Scientist: The target is a hemerythrin-like domain-containing protein from Candidatus Falkowbacteria: MPLLEWKDDYSVGVEEFDRQHKKMFGLINGLHDKMREKIMDKNDLEKLLAELSAYAEEHLKTEEKYFALYDYPQKEAHAKTHDTYREKIRDFMAAEQDHFASFEIMDFLEDWWLGHVITMDKAYEPFFKEKIKP

The starting nanobody, numbered sequentially, is: QVQLQESGGGLVQAGGSLRLSCAASGTIKSLRYMGWYRQAPGKERELVAGIRRNGGTMYADSVKSRFTISRDNAKNTVYLQMNSLKPEDTAVYYCAAQASKFSREVYWGQGTQVTVSS

Folding the sequences together gives this model.
Amino acid sequence: MPLLEWKDDYSVGVEEFDRQHKKMFGLINGLHDKMREKIMDKNDLEKLLAELSAYAEEHLKTEEKYFALYDYPQKEAHAKTHDTYREKIRDFMAAEQDHFASFEIMDFLEDWWLGHVITMDKAYEPFFKEKIKP
Amino acid sequence: QVQLQESGGGLVQAGGSLRLSCAASGTIKSLRYMGWYRQAPGKERELVAGIRRNGGTMYADSVKSRFTISRDNAKNTVYLQMNSLKPEDTAVYYCAAQASKFSREVYWGQGTQVTVSS
Repeated sequence: MPLLEWKDDYSVGVEEFDRQHKKMFGLINGLHDKMREKIMDKNDLEKLLAELSAYAEEHLKTEEKYFALYDYPQKEAHAKTHDTYREKIRDFMAAEQDHFASFEIMDFLEDWWLGHVITMDKAYEPFFKEKIKP
Repeated sequence: QVQLQESGGGLVQAGGSLRLSCAASGTIKSLRYMGWYRQAPGKERELVAGIRRNGGTMYADSVKSRFTISRDNAKNTVYLQMNSLKPEDTAVYYCAAQASKFSREVYWGQGTQVTVSS
């Protein structure tokens, strides 16, 4: 069973964002699987995090662009949560190596992405579903 | 401080089973992560299985489906059920735990020997 299983009620009503969220879950699941197979060193973790973070940043910027384009009322509060994510990734990559680093990064990724999608992103569904048609 | 004490190791024939236990004691608020590592002679210590407080688990691929990790949060105890043991599983097994998300200190047990005879 995957670490993050997509459920239909996680949809935010915008097909492009749903695809991107599903891709993020897949990337996190892939990282989880690789971490279980060996003890990660810091260089391995940094490389995998850099790859995941590049896609994540593209997605977060896309949301922020749509927030500005359509003047989403909660755009500042929402963007602050994106900055919190960016800060935590930066801080975690600077952390000293320890044997539970893999669990710490996985807890953060799972908690943040699942929680962000079902709260902050879900909150923009009523606003964007009528403005962004398939 | 947290002290970890492993038990349940020993000598077993290939194909057999063992159940390891690790009890945490000391000044404990919460153990966020618990797990088992092993180290065979001349090899690096490697993850065997880990379990988060919420019950989420992670296994080394080499023990997947043969080993089951579980924990009793009320007793601050983690278990490793090891079935279908192979000589390659021979190692010293170490319990590990991390108590707080604000402290990244990892606590280690003294280790318990598991020897699987062919």

Colleague: All structures and outcomes here are computed predictions, not measurements.

Scientist: Are Gly50 to Met and Tyr59 to Gln, in the binder's CDR2, expected to enhance or reduce affinity?

Colleague: Expected to reduce it, so both are dropped. Gly50 lay near target Phe103, and Tyr59 had no stable contact. The variant has no reliable placement; perhaps methionine crowds the space glycine leaves.

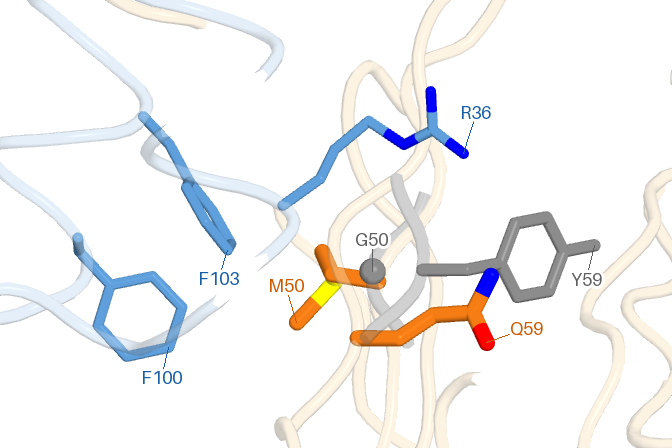
Gly50 to Met and Tyr59 to Gln near target Phe100 and Phe103, with old side chains gray, new ones orange and target residues blue. Each close-up shows one of several predicted models, with close polar atoms joined by dashes; the text follows the consensus of the predictions, so the two can differ.

Scientist: Would Tyr33 to Phe in CDR1, with Gln98 to Arg in CDR3, change binding?

Colleague: Yes, it is predicted to weaken, with no dependable pose, so the starting design stays. Tyr33 lay against target Phe100, Phe103, Glu104 and Asp107, hydrogen-bonding to the last, while Gln98 hydrogen-bonded to target Glu104. Phenylalanine lacks tyrosine's hydroxyl, but either substitution could be responsible.

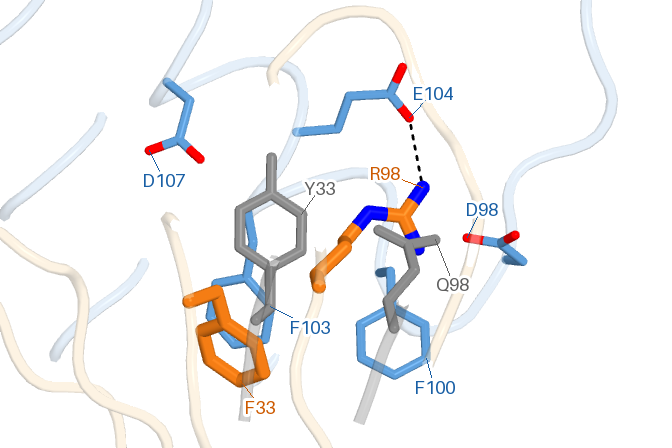
Tyr33 to Phe and Gln98 to Arg near target Phe100, Glu104 and Asp107.

Scientist: True or false: Tyr59 to Gln alone binds less tightly than the starting design.

Colleague: False; it is predicted to bind more tightly and is kept. Unlike the tyrosine, Gln59 engages a target loop, touching Ile39 and hydrogen-bonding to the backbones of Lys38 and Met40. That points to Met50 as the earlier problem.

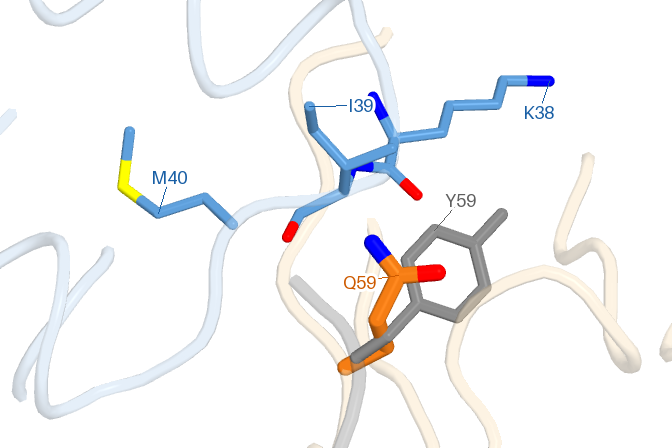
Tyr59 to Gln beside target Lys38, Ile39 and Met40, with the old binder laid onto the new pose.

Scientist: Do Lys101 to Thr and Arg104 to Thr, in CDR3, raise or lower expected affinity?

Colleague: They lower it sharply and are discarded. Lys101 only grazed target Asp111, but Arg104 formed salt bridges with target Asp98 and Glu104. No convincing pose emerges, plausibly because this acidic surface favors positive partners.

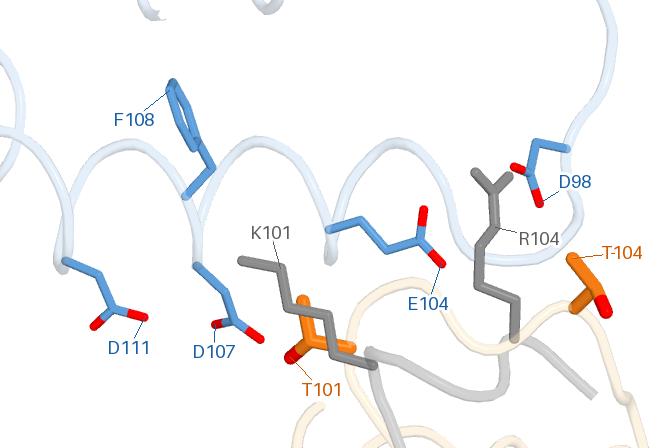
Lys101 to Thr and Arg104 to Thr, laid onto the earlier pose, near target Asp98, Glu104 and Asp111.

Scientist: Would Gly56 to Asp in CDR2, with Gln98 to Arg, bind differently from the best design so far?

Colleague: Yes, more strongly in the prediction, and both carry forward. Arg98 keeps glutamine's contact with target Phe100 and forms salt bridges with target Asp98 and Glu104. Where glycine made only glancing contacts, Asp56 hydrogen-bonds to target His32, though it sits near the like-charged Glu110. The pose also shifts, so credit is hard to divide.

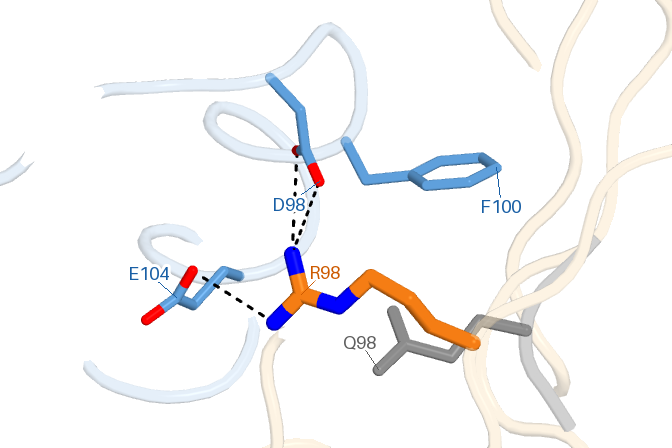
Gln98 to Arg beside target Asp98, Phe100 and Glu104.

Scientist: True or false: Ile28 to Ser with Met34 to Phe, in CDR1, loosens binding.

Colleague: False; predicted binding tightens, and both stay. Position 28 has no lasting target contact either way, and position 34 still just brushes target Phe100. The contacts don't explain the gain.

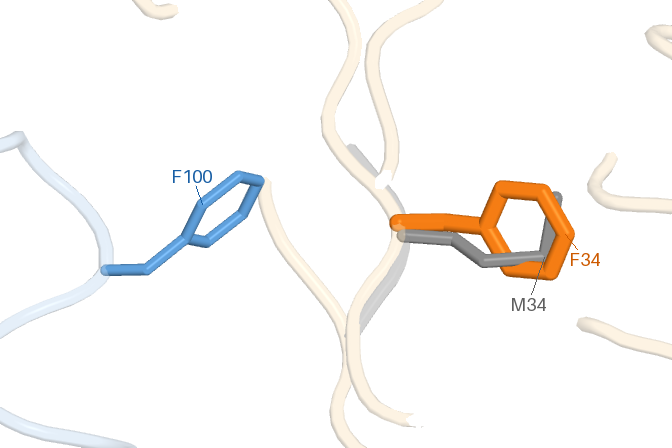
Met34 to Phe near target Phe100.

Scientist: Should Gly50 to Phe with Arg104 to Asp enhance or reduce affinity?

Colleague: A large reduction is expected, with no trustworthy pose, so neither is kept. Gly50 was close to target Phe103, where a ring may not fit. Arg104 by now only skimmed target Ala95 and Glu96, but aspartate could be repelled by that acidic loop.

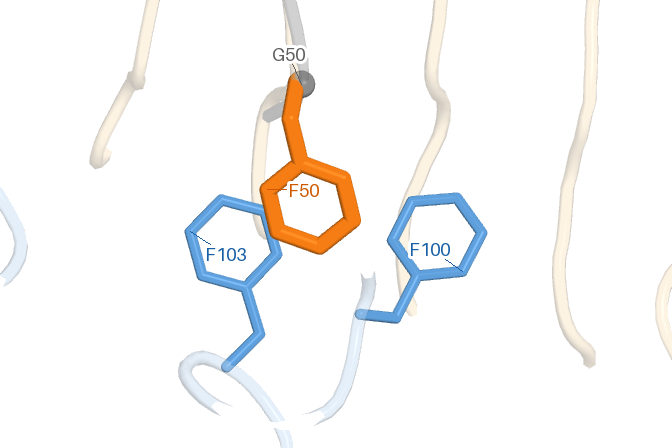
Gly50 to Phe, laid onto the earlier pose, near target Phe100 and Phe103.

Scientist: Would Arg32 to Lys, Gly50 to Arg, Arg52 to Tyr and Phe102 to Asp alter binding?

Colleague: Yes, it is modelled as far weaker, and all are dropped. Arg52 rested against target Phe103 and paired with Asp107 and Glu110, charge pairing that tyrosine cannot supply. The other positions had little or no contact. Without a reliable pose, the cause stays uncertain.

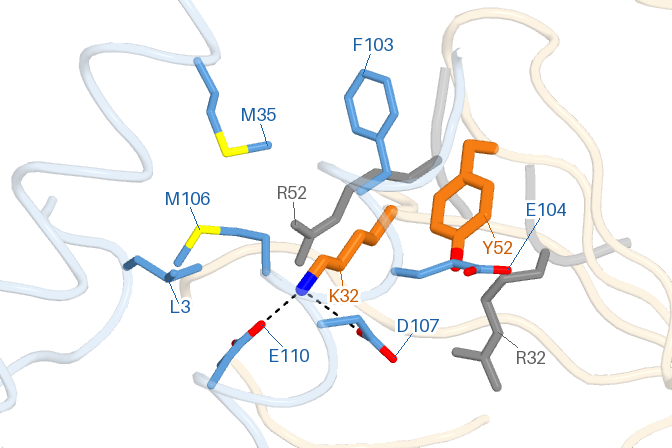
Arg52 to Tyr and Arg32 to Lys near target Phe103, Asp107 and Glu110.

Scientist: True or false: Gly50 to Arg, Ile51 to Val, Asp56 to Tyr and Arg104 to Tyr together bind less tightly.

Colleague: True, far less tightly by prediction, so none survives. Asp56 had hydrogen-bonded to target His32, while the others made only light contact. The variant cannot be placed with confidence. Every larger residue tried at 50 shares that result, suggesting limited room, though none is tested alone.

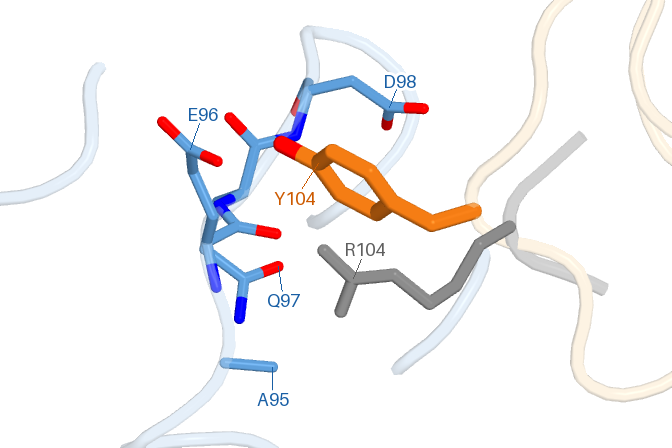
Arg104 to Tyr, laid onto the earlier pose, near target Ala95, Glu96 and Asp98.

Scientist: Are Thr57 to Ala, Gln59 to Tyr, Lys101 to Arg and Phe102 to Thr expected to enhance or reduce affinity?

Colleague: Expected to enhance it, and all carry forward. Arg101 lies along target Glu104, Asp107 and Phe108, whereas lysine merely grazed Asp111. Its broad, positive tip may suit that acidic, aromatic patch, although nothing isolates it. Positions 57 and 102 stay peripheral, and Gln59 had already lost its hydrogen bonds, so restoring tyrosine probably costs little.

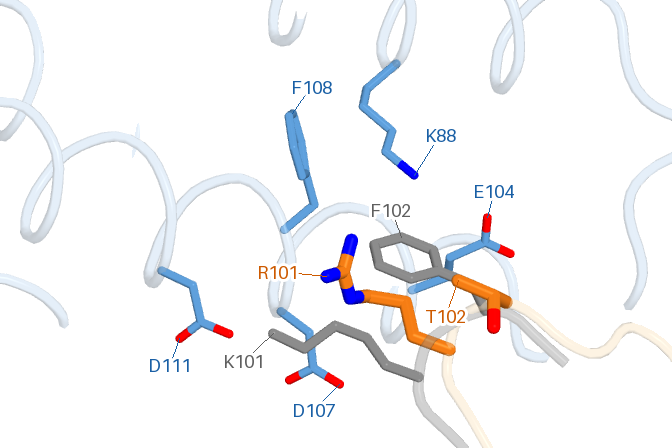
Lys101 to Arg and Phe102 to Thr near target Glu104, Asp107 and Phe108.

Scientist: Would Arg98 to Met bind any differently from the best design so far?

Colleague: Yes, far more weakly in the model, so arginine stays. Methionine still touches target Phe100 and Glu104 but loses the salt bridges to Asp98 and Glu104. Although salt bridges appear elsewhere, this lone substitution suggests that nonpolar contact cannot replace the charge here.

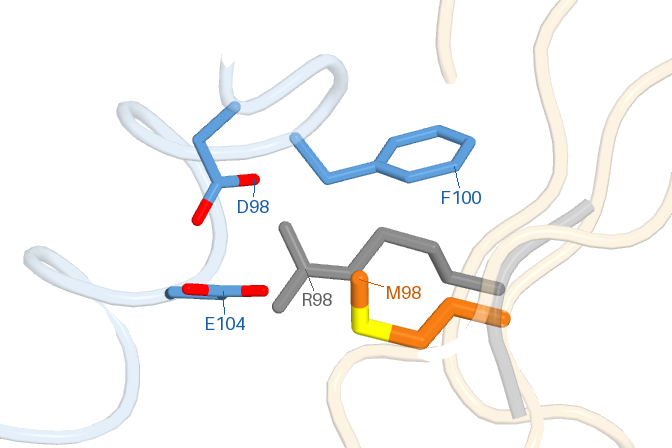
Arg98 to Met beside target Asp98, Phe100 and Glu104.

Scientist: True or false: Arg32 to Leu with Phe34 to Met binds less tightly.

Colleague: True, as predicted, and both are set aside. Arg32 had come to form a salt bridge with target Asp107, which leucine cannot keep. Position 34 remains marginal, while binder Arg101 loses contact with target Glu104 and Phe108. The lost charge is a plausible cause.

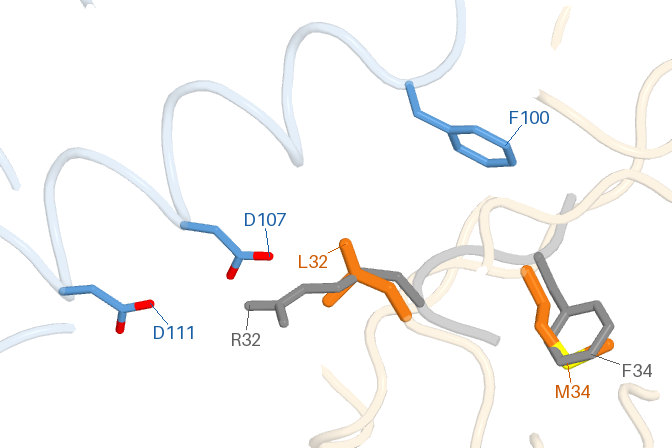
Arg32 to Leu and Phe34 to Met near target Phe100 and Asp107.

Scientist: Do Tyr33 to Asp and, in CDR3, Ala96 to Val raise or lower expected affinity?

Colleague: They lower it greatly and are dropped. Val96 gains contact with target Phe100. Asp33 still touches Phe100 and Phe103, but gives up tyrosine's hydrogen bonds to target Asp107 and the Glu104 backbone, and probably repels Asp107. Binder Arg98 also trades its usual partners for Asp107.

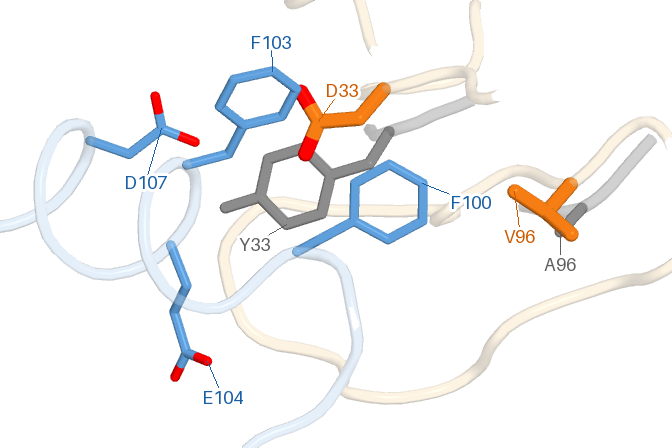
Tyr33 to Asp and Ala96 to Val near target Phe100, Phe103 and Asp107.

Scientist: Would Arg32 to Val with Arg52 to Met change binding?

Colleague: Yes, the computed binding is much weaker, so both arginines stay. Val32 loses the salt bridge to target Asp107. Met52 still meets target Phe103 but cannot pair with Asp107 or Glu110, likely leaving those acids short of partners.

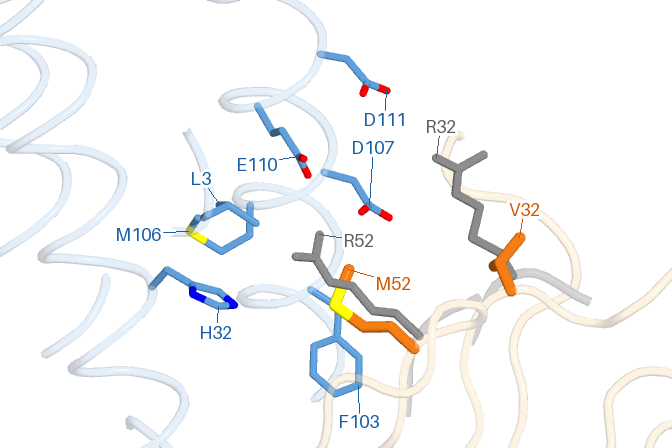
Arg52 to Met and Arg32 to Val near target Phe103, Asp107 and Glu110.

Scientist: True or false: Tyr33 to Lys with Ile51 to Gln binds less tightly.

Colleague: True; predicted binding is far looser, with no credible pose, and neither is kept. Ile51 hardly reached target Phe103, whereas Tyr33 supplied both ring contact and hydrogen bonds. Phenylalanine, aspartate and lysine each lack part of that combination, though each comes with another substitution.

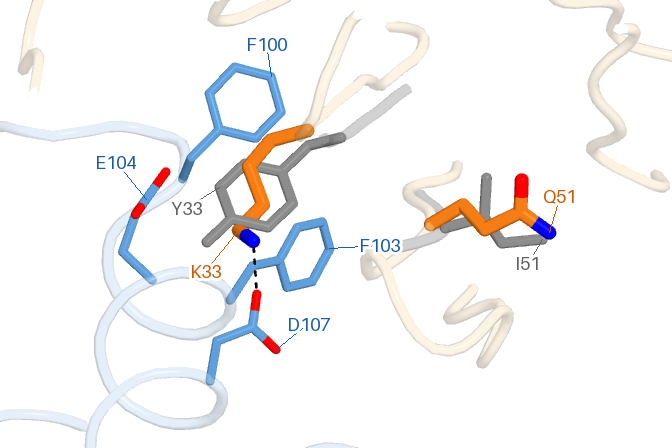
Tyr33 to Lys and Ile51 to Gln near target Phe100, Phe103 and Asp107.

Scientist: Which design is best overall?

Colleague: The one carrying Ile28 to Ser, Met34 to Phe, Gly56 to Asp, Thr57 to Ala, Gln98 to Arg, Lys101 to Arg and Phe102 to Thr. It is predicted to bind far better than the start, with moderate confidence in its interface. Its sequence is: QVQLQESGGGLVQAGGSLRLSCAASGTSKSLRYFGWYRQAPGKERELVAGIRRNGDAMYADSVKSRFTISRDNAKNTVYLQMNSLKPEDTAVYYCAARASRTSREVYWGQGTQVTVSS

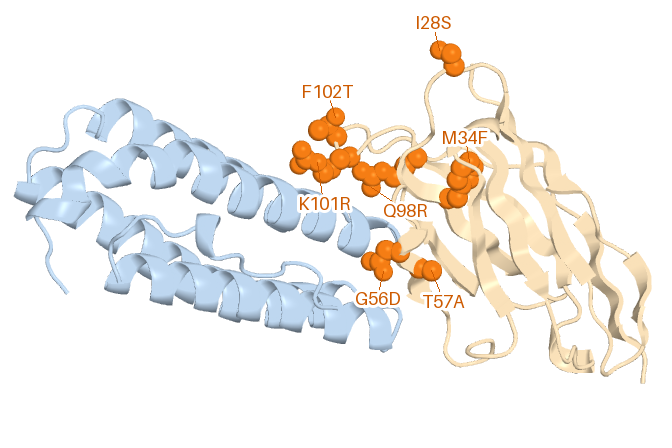
The final complex, with the target pale blue, the binder pale orange and side chains that differ from the start as orange spheres.

Scientist: What does this target want from a binder?

Colleague: The predictions favor a tyrosine at binder position 33, against target Phe100 and Phe103, with arginines at 32, 52, 98, 101 and 104 meeting the surrounding Asp98, Glu104, Asp107 and Glu110. The evidence is most direct for Arg98. Binder Asp56 hydrogen-bonds to target His32, while Tyr37, Leu47 and Met58 cover target His99, Ile39 and Phe103. The predictions argue against enlarging Gly50, replacing those arginines with neutral residues, or putting acids at 33 or 104.